Interviewer: The target is Escherichia coli RNA-binding protein YhbY: MNLSTKQKQHLKGLAHPLKPVVLLGSNGLTEGVLAEIEQALEHHELIKVKIATEDRETKTLIVEAIVRETGACNVQVIGKTLVLYRPTKERKISLPR

The starting antibody Fv, numbered sequentially along each chain, is: VH: QVQLQESGPGLVKPSETLSLTCTVSGFDVGKSVWHWVRQAPGKGLEWLGVIRRSGRTLYNTPFTSRLTISVDTSKNQFSLKLSSVTAADTAVYYCARSNNDALAHWGQGTLVTVSS VL: EIVLTQSPDFQSVTPKEKVTITCRASQSVGNQMHWYQQKPDQSPKLLIKHAKDLHSGIPSRFSGSGSGTDFTLTINSLEAEDAATYYCQQDFFLLRTFGQGTKLEIK

Computed backbone of the complex, before any changes:
Amino acid sequence: MNLSTKQKQHLKGLAHPLKPVVLLGSNGLTEGVLAEIEQALEHHELIKVKIATEDRETKTLIVEAIVRETGACNVQVIGKTLVLYRPTKERKISLPR
Amino acid sequence: QVQLQESGPGLVKPSETLSLTCTVSGFDVGKSVWHWVRQAPGKGLEWLGVIRRSGRTLYNTPFTSRLTISVDTSKNQFSLKLSSVTAADTAVYYCARSNNDALAHWGQGTLVTVSS
Amino acid sequence: EIVLTQSPDFQSVTPKEKVTITCRASQSVGNQMHWYQQKPDQSPKLLIKHAKDLHSGIPSRFSGSGSGTDFTLTINSLEAEDAATYYCQQDFFLLRTFGQGTKLEIK
């Protein structure tokens, strides 16, 4: 999924006040965590996922795995937080042109 | 009880496509996570790939160009296609189900021999 | 790719003895390690999930321990039917790999 720079900036603004709704700990991306992410994306379209790893390479691989497995867009990674966007049929979030 | 049964040809010629079906009993194939695993004679287990409820697949790296896993909900089956086979693909092929990560249910396995 | 190395490859054991099999991961997998038993000419059977959780129907003489990179399967008092090959398996990034296996024989 491709978003323009303007669309990503819009989503970053919307995401700023959000709290993470899913936490990955030391056990990585499990089937249960993936199901939580899927449910959160269907309800909110724009979510934060906290990736509590101490190793930067592991975080990068987890982010890649989440994007691959959900089909969502990586809007931003700040520290240990991934901002993830996937629209639903309801289009709960309007994107600028 | 969940039961899995592999079926398909036991002999496949080199360069052809290996095609197997797993028939699922006692559970809706559309509502779980399904795997293929193989074991060459006298060797260890090798995970091939998985298909999830969404229909998304994930394949073990060596197989990404040759492997296709798909689901047929009308027959309550899922399948494996492995293209361009060689003798190195001779193995017992297992279908399996995961629930909460681990592979808790396994078929009985079917031997596929790749030979001229 | 996460490589799992089991030790030993082979062990000949006496009934009633305690048996320990190890599995070392090339990087941390948290608790995402599972153990399987495979008897000759049979499908693998899940024994332990998430490092230490005994699967339903598995005898209590089996136990698992460890986290991160180092994991152990223990058979507290070996029985004759435990002669089998044992595999560890991880799924940390949803990609699965198996250890090479440990074969136990009865003396």

Designer: All structures and outcomes here are computed predictions, unconfirmed by experiment.

Interviewer: Any predicted binding penalty from VL phenylalanine 93 to leucine?

Designer: Essentially none, and no bonus, so the starting design remains the incumbent, our best so far. Leucine keeps the target's Leu61 and Ile62, trades Thr58 for Ala65, and adds a backbone hydrogen bond to Arg68. This helix apparently needs no aromatic partner.

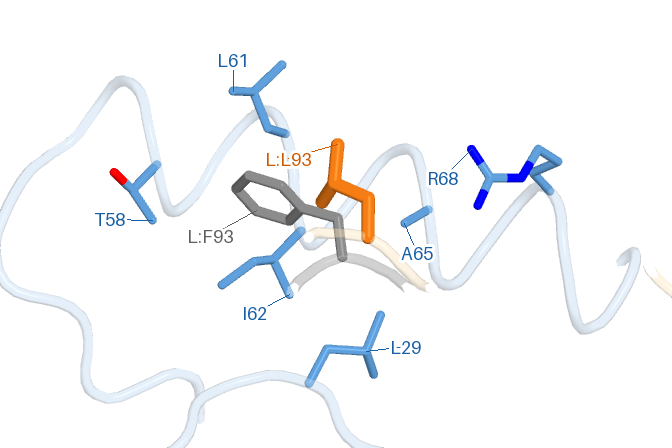
VL phenylalanine 93 (gray) to leucine (orange), with target Thr58, Leu61, Ile62 and Ala65 (blue). Each close-up shows one of several predicted models, with close polar atoms joined by dashes; the discussion ignores those that don't recur across predictions.

Interviewer: Would VL phenylalanine 92 to asparagine be expected to bind less well?

Designer: Yes, far less well. Phe92 lies against target Asn27, Gly28 and Thr58 and pairs backbones with Leu29. Asparagine only hydrogen-bonds to Asn27's backbone, probably a poor replacement for the ring's broad surface.

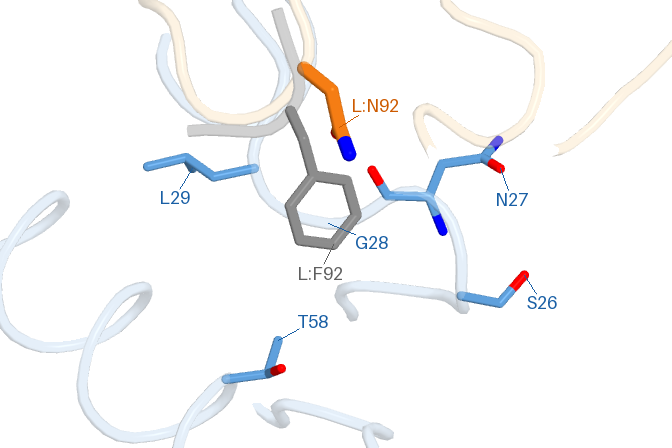
VL phenylalanine 92 to asparagine, with target Asn27, Gly28 and Thr58.

Interviewer: How would a design fare with VH arginine 56 to serine, VH leucine 58 to histidine and VL phenylalanine 93 to methionine?

Designer: Likely on par with the incumbent, which stays. Ser56 and His58 still reach target Glu69 but release Thr70 and Arg68, respectively. Met93 sits much as leucine does.

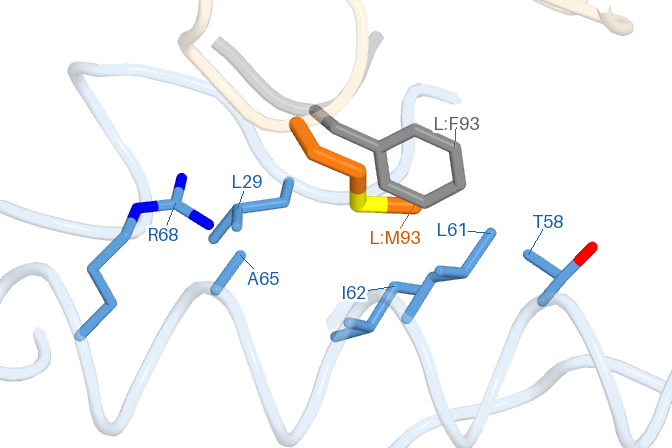
VL phenylalanine 93 to methionine, with target Leu61, Ile62 and Ala65.

Interviewer: Any penalty from VH arginine 56 to tryptophan, VH serine 98 to lysine and VL leucine 94 to lysine?

Designer: A large predicted one. The original residues engage target Glu69, Thr70 and the Leu29 to Glu31 stretch. The variant cannot be placed reliably, so no substitution can be singled out.

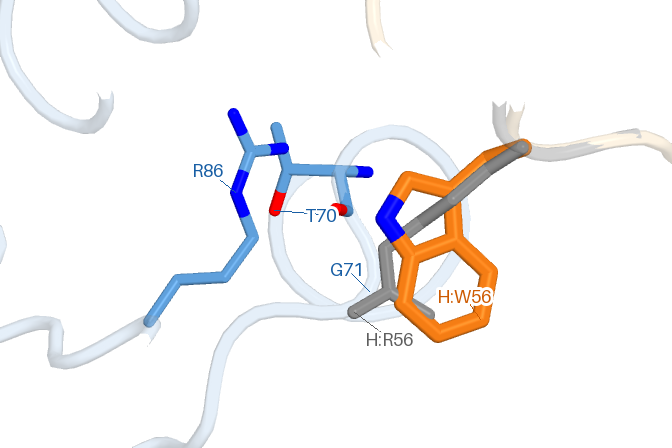
VH arginine 56 to tryptophan, the old binder overlaid on the new pose, with target Thr70, Gly71 and Arg86.

Interviewer: Would VH arginine 56 to asparagine, VL asparagine 31 to phenylalanine and VL aspartate 91 to lysine weaken predicted binding?

Designer: Yes, greatly. Asn56 loses target Thr70, and Phe31 loses the side-chain hydrogen bond to target Asn27. Lys91 gains a bond to target Leu29's backbone but reverses a charge. Any of these could be responsible.

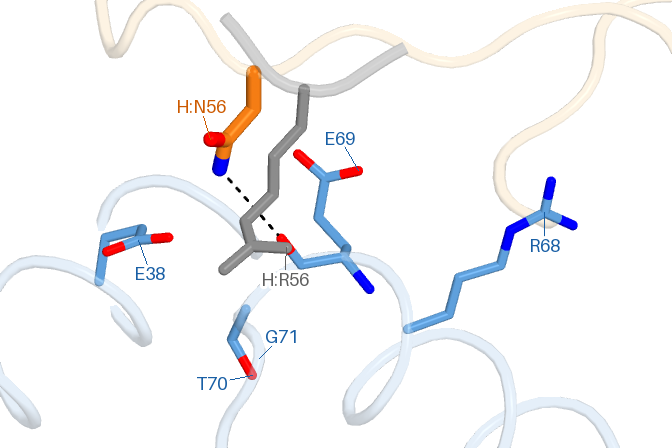
VH arginine 56 to asparagine, with target Glu69 and Thr70.

Interviewer: Were the binder to carry VL phenylalanine 92 to leucine, how would it fare?

Designer: Likely far worse. Leucine only grazes target Asn27 and Gly28. With polar and aliphatic replacements both falling short, I infer that this loop favors a flat ring, which can lie close against glycine.

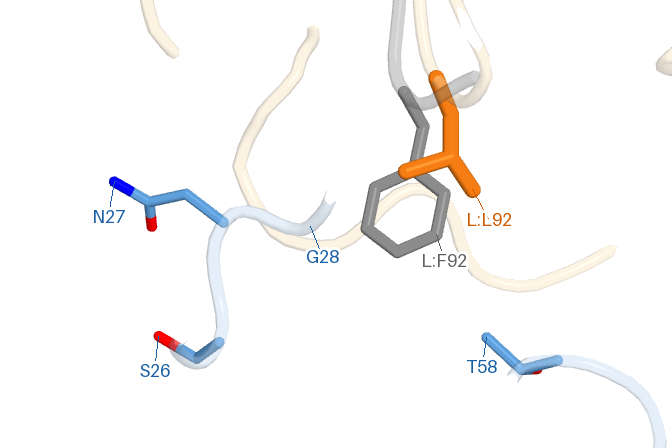
VL phenylalanine 92 to leucine, with target Asn27 and Gly28.

Interviewer: Any modelled penalty from VL leucine 94 to phenylalanine?

Designer: Yes, a large one. The ring keeps target Leu29, Thr30, Glu31 and Glu69 and adds Leu34, while VH Ser98 and Asp101 lose hydrogen bonds to Glu31. Those bonds also vanish harmlessly in the design containing VL Met93, so they are an incomplete explanation. The rigid ring may crowd the site.

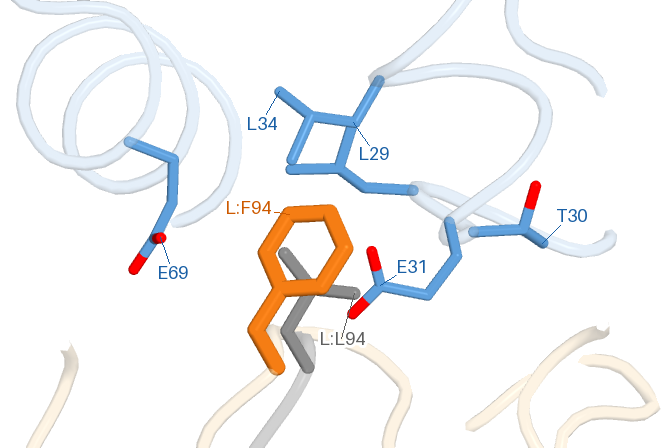
VL leucine 94 to phenylalanine, with target Leu29, Glu31 and Leu34.

Interviewer: Would VL leucine 94 to methionine be expected to bind less well?

Designer: No, better, and it becomes the incumbent. Methionine rests against target Leu29, Thr30 and Glu69 but leaves Glu31. No added contact explains the gain; perhaps an unbranched, flexible chain fits more easily.

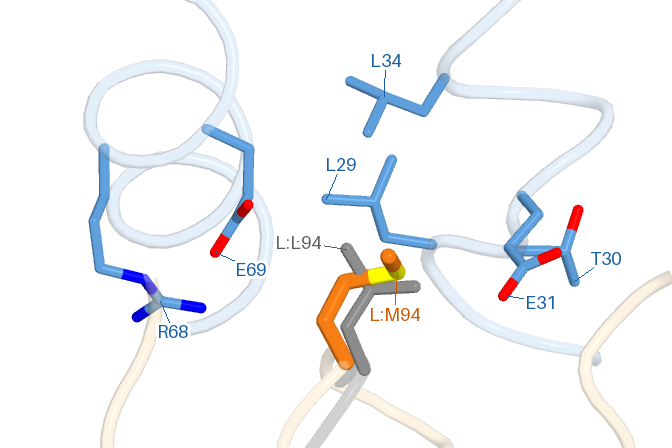
VL leucine 94 to methionine, with target Leu29, Thr30 and Glu69.

Interviewer: How would it fare with VH arginine 52 to threonine, VH leucine 58 to serine and VL aspartate 91 to serine?

Designer: Likely better, and all three carry forward. Thr52 largely withdraws from target Leu34 and Glu69, giving up a salt bridge. Ser58 replaces packing against target Arg68 with hydrogen bonds to Arg68 and Glu69, while position 91 still only brushes target Leu29. VL Met94 now reaches target Glu31 and Leu34. Smaller side chains may let the surfaces settle together, though none earns individual credit.

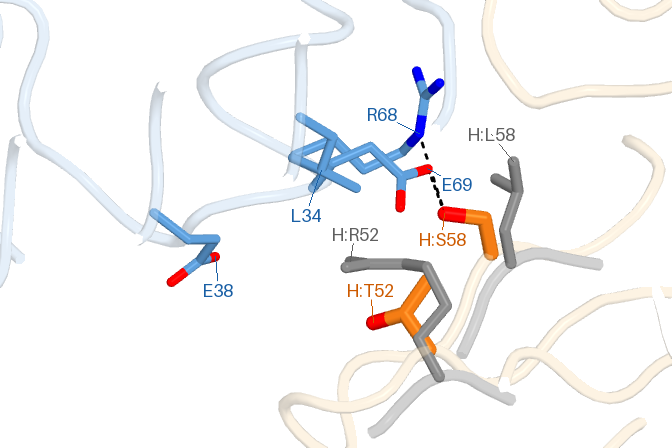
VH arginine 52 to threonine and leucine 58 to serine, with target Leu34, Arg68 and Glu69.

Interviewer: Any penalty from VL phenylalanine 93 to leucine on this background?

Designer: None predicted, and no bonus, so the incumbent stays. Leucine adds target Gly28, Leu29 and Ala65, but VL Phe92 loses target Thr58 and its backbone bond with Leu29. The changes may cancel.

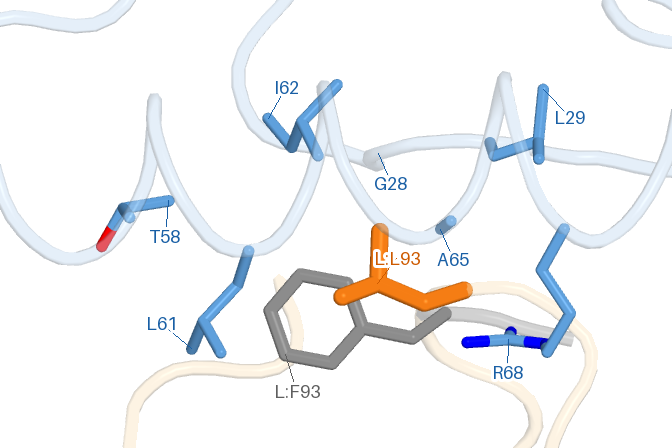
VL phenylalanine 93 to leucine, with target Gly28, Leu29, Leu61 and Ala65.

Interviewer: Would glycine 30 to aspartate, glutamine 32 to asparagine and arginine 96 to histidine, all in VL, weaken predicted binding?

Designer: Yes, severely. In the incumbent, Gln32 lies against target Asn27 and Thr30, and Arg96 forms a salt bridge with target Glu31. Shorter, mostly neutral histidine probably cannot replace that bridge, but no dependable arrangement emerges to check.

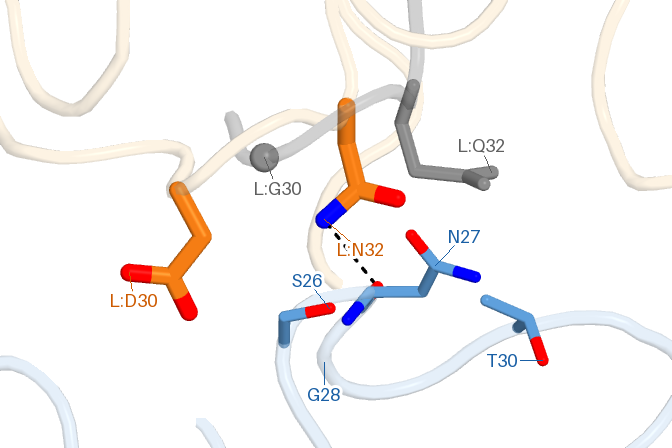
VL glutamine 32 to asparagine and glycine 30 to aspartate, with target Ser26, Asn27 and Thr30.

Interviewer: How would a design fare with VH serine 58 to arginine, VH aspartate 101 to lysine and VL leucine 95 to tyrosine?

Designer: Likely far worse. Ser58 and Leu95 ordinarily meet target Arg68, and Asp101 hydrogen-bonds with target Glu31 despite their like charges. Lysine might seem a natural partner there, but this variant's placement is too uncertain to assign a cause.

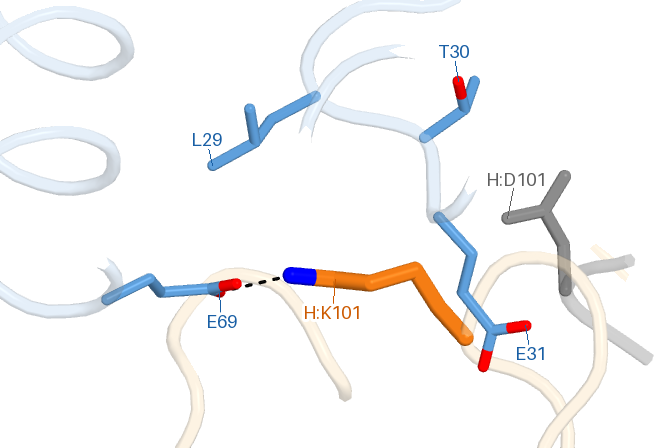
VH aspartate 101 to lysine, with target Thr30 and Glu31.

Interviewer: Any penalty from VH threonine 57 to alanine, VL lysine 52 to serine and VL phenylalanine 93 to leucine?

Designer: None; a slight predicted bonus makes this the incumbent. The first two positions have no consistent target contact before or after. Leu93 adds target Ala65, and VL Asn31 regains a hydrogen bond to target Asn27. Leucine alone is neutral, so it cannot simply take the credit.

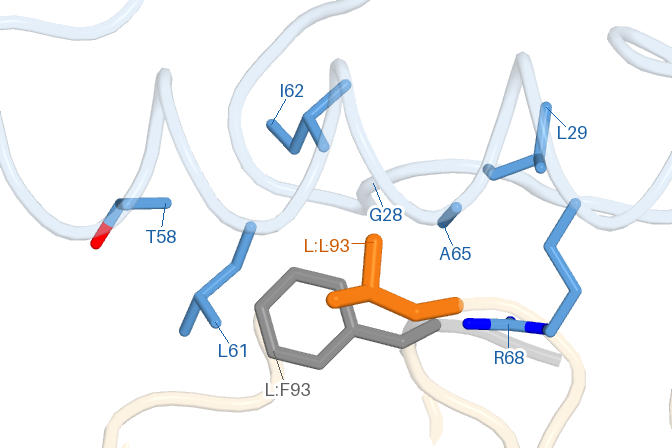
VL phenylalanine 93 to leucine, with target Leu61, Ile62 and Ala65.

Interviewer: Would VH aspartate 28 to serine, VL valine 29 to isoleucine and VL aspartate 53 to glutamate reduce predicted binding?

Designer: No, it is about the same, and the incumbent stays. VL position 29 skims target Ser26 either way, and the others make no lasting contact, which probably explains the indifference.

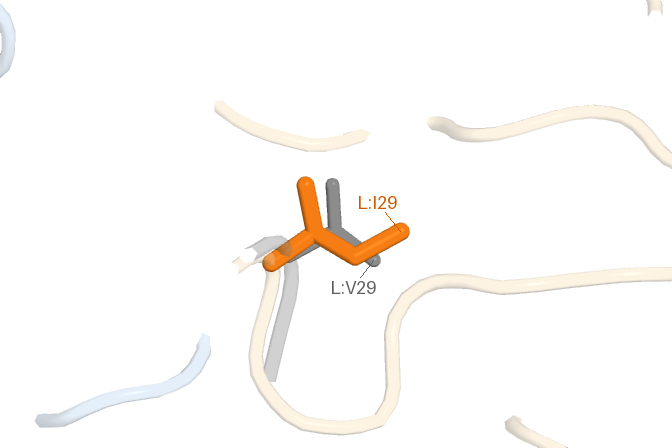
VL valine 29 to isoleucine, with no target residue near enough to draw.

Interviewer: Were it to carry VH asparagine 99 to lysine, VH aspartate 101 to histidine and VL asparagine 31 to leucine, how would it fare?

Designer: Likely far worse. Asn99 hardly meets the target, but Asp101 and Asn31 hydrogen-bond with target Glu31 and Asn27, respectively. Disturbing those polar contacts is a plausible cause, though the new geometry is unreliable.

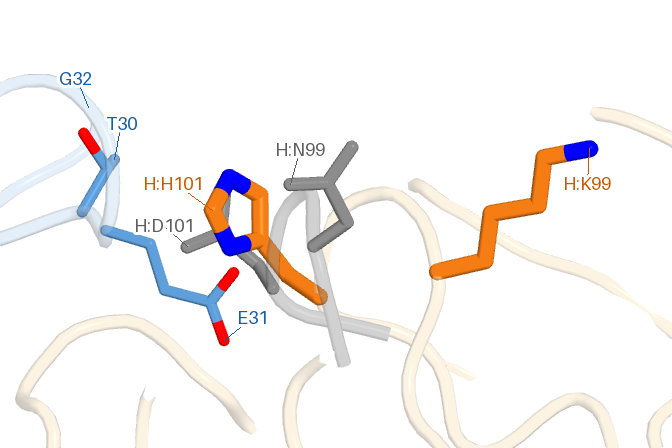
VH aspartate 101 to histidine and asparagine 99 to lysine, with target Thr30, Glu31 and Gly32.

Interviewer: Any penalty from VH asparagine 99 to tyrosine, VL asparagine 31 to serine and VL glutamine 32 to methionine?

Designer: Neither penalty nor bonus is predicted, so none is kept. Tyr99 stays marginal. Ser31 loses packing but preserves the hydrogen bonds to target Asn27, and Met32 covers target Asn27 and Thr30 as glutamine does.

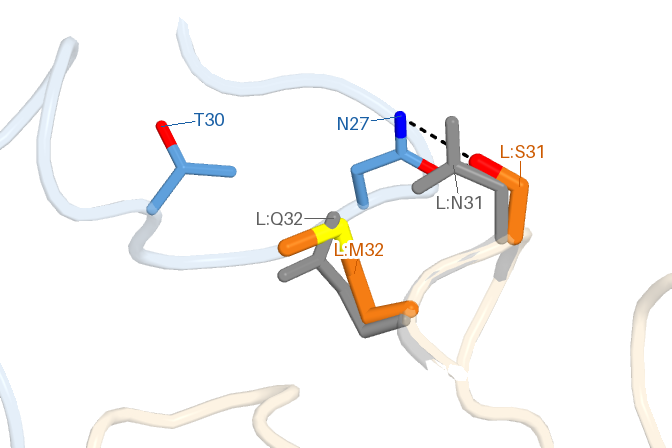
VL glutamine 32 to methionine and asparagine 31 to serine, with target Asn27 and Thr30.

Interviewer: Would those same two VL substitutions with VH leucine 103 to phenylalanine be expected to bind less well?

Designer: No, about as well, leaving the incumbent in place. Neither residue at VH 103 steadily touches the target. VL Ser31 and Met32 behave as before, suggesting that neither position needs an amide.

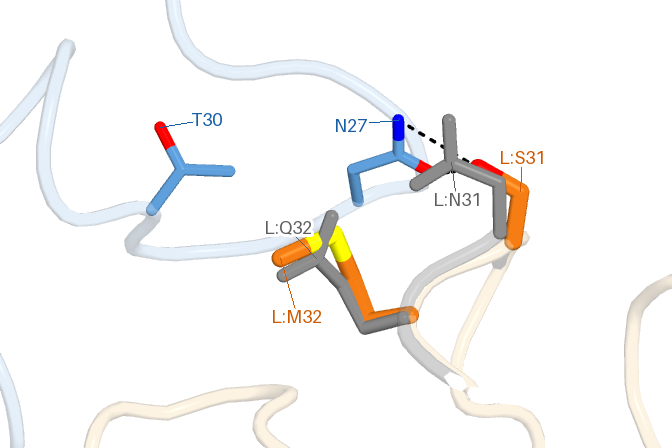
VL glutamine 32 to methionine and asparagine 31 to serine, beside target Asn27 and Thr30.

Interviewer: Which design is best overall?

Designer: The one with VH Thr52, Ala57 and Ser58 and VL Ser52, Ser91, Leu93 and Met94. It has a confidently modelled interface and is predicted to bind far better than the start: VH: QVQLQESGPGLVKPSETLSLTCTVSGFDVGKSVWHWVRQAPGKGLEWLGVITRSGRASYNTPFTSRLTISVDTSKNQFSLKLSSVTAADTAVYYCARSNNDALAHWGQGTLVTVSS VL: EIVLTQSPDFQSVTPKEKVTITCRASQSVGNQMHWYQQKPDQSPKLLIKHASDLHSGIPSRFSGSGSGTDFTLTINSLEAEDAATYYCQQSFLMLRTFGQGTKLEIK

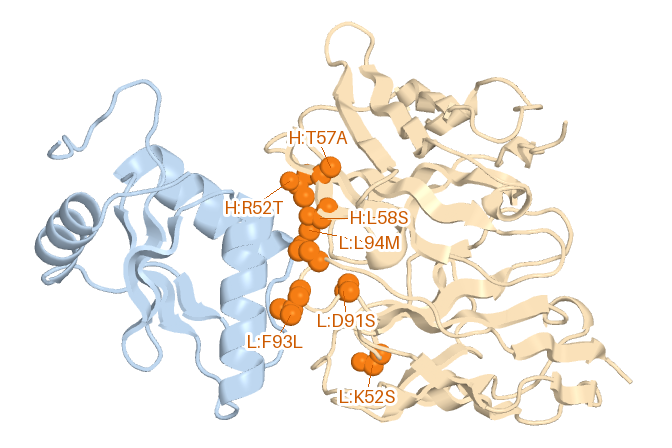
The final complex, target pale blue and binder pale orange, with substituted side chains as orange spheres.

Interviewer: What does this target want from a binder?

Designer: The predictions favor a hydrophobic run in VL: an aromatic ring at 92 against target Asn27 and Gly28; leucine, phenylalanine or methionine at 93 against target Leu61 and Ile62; and flexible methionine at 94 among target Leu29, Leu34 and Glu69.

Around it, they favor polar partners: VL Arg96 with VH Ser98 and Asp101 for target Glu31, asparagine or serine at VL 31 for target Asn27, and VH Arg56 for target Thr70's backbone, though serine is tolerated there in one combination. Small residues at VH 52, VH 58 and VL 91 help as a set, with Ser58 bonding to target Glu69.

They disfavor asparagine or leucine at VL 92 and phenylalanine at VL 94. Less certainly, because these substitutions come in groups, they also disfavor hydrophobic residues at VL 31, lysine at VL 91, VL 94 or VH 98, and replacing VL Arg96 or VH Asp101.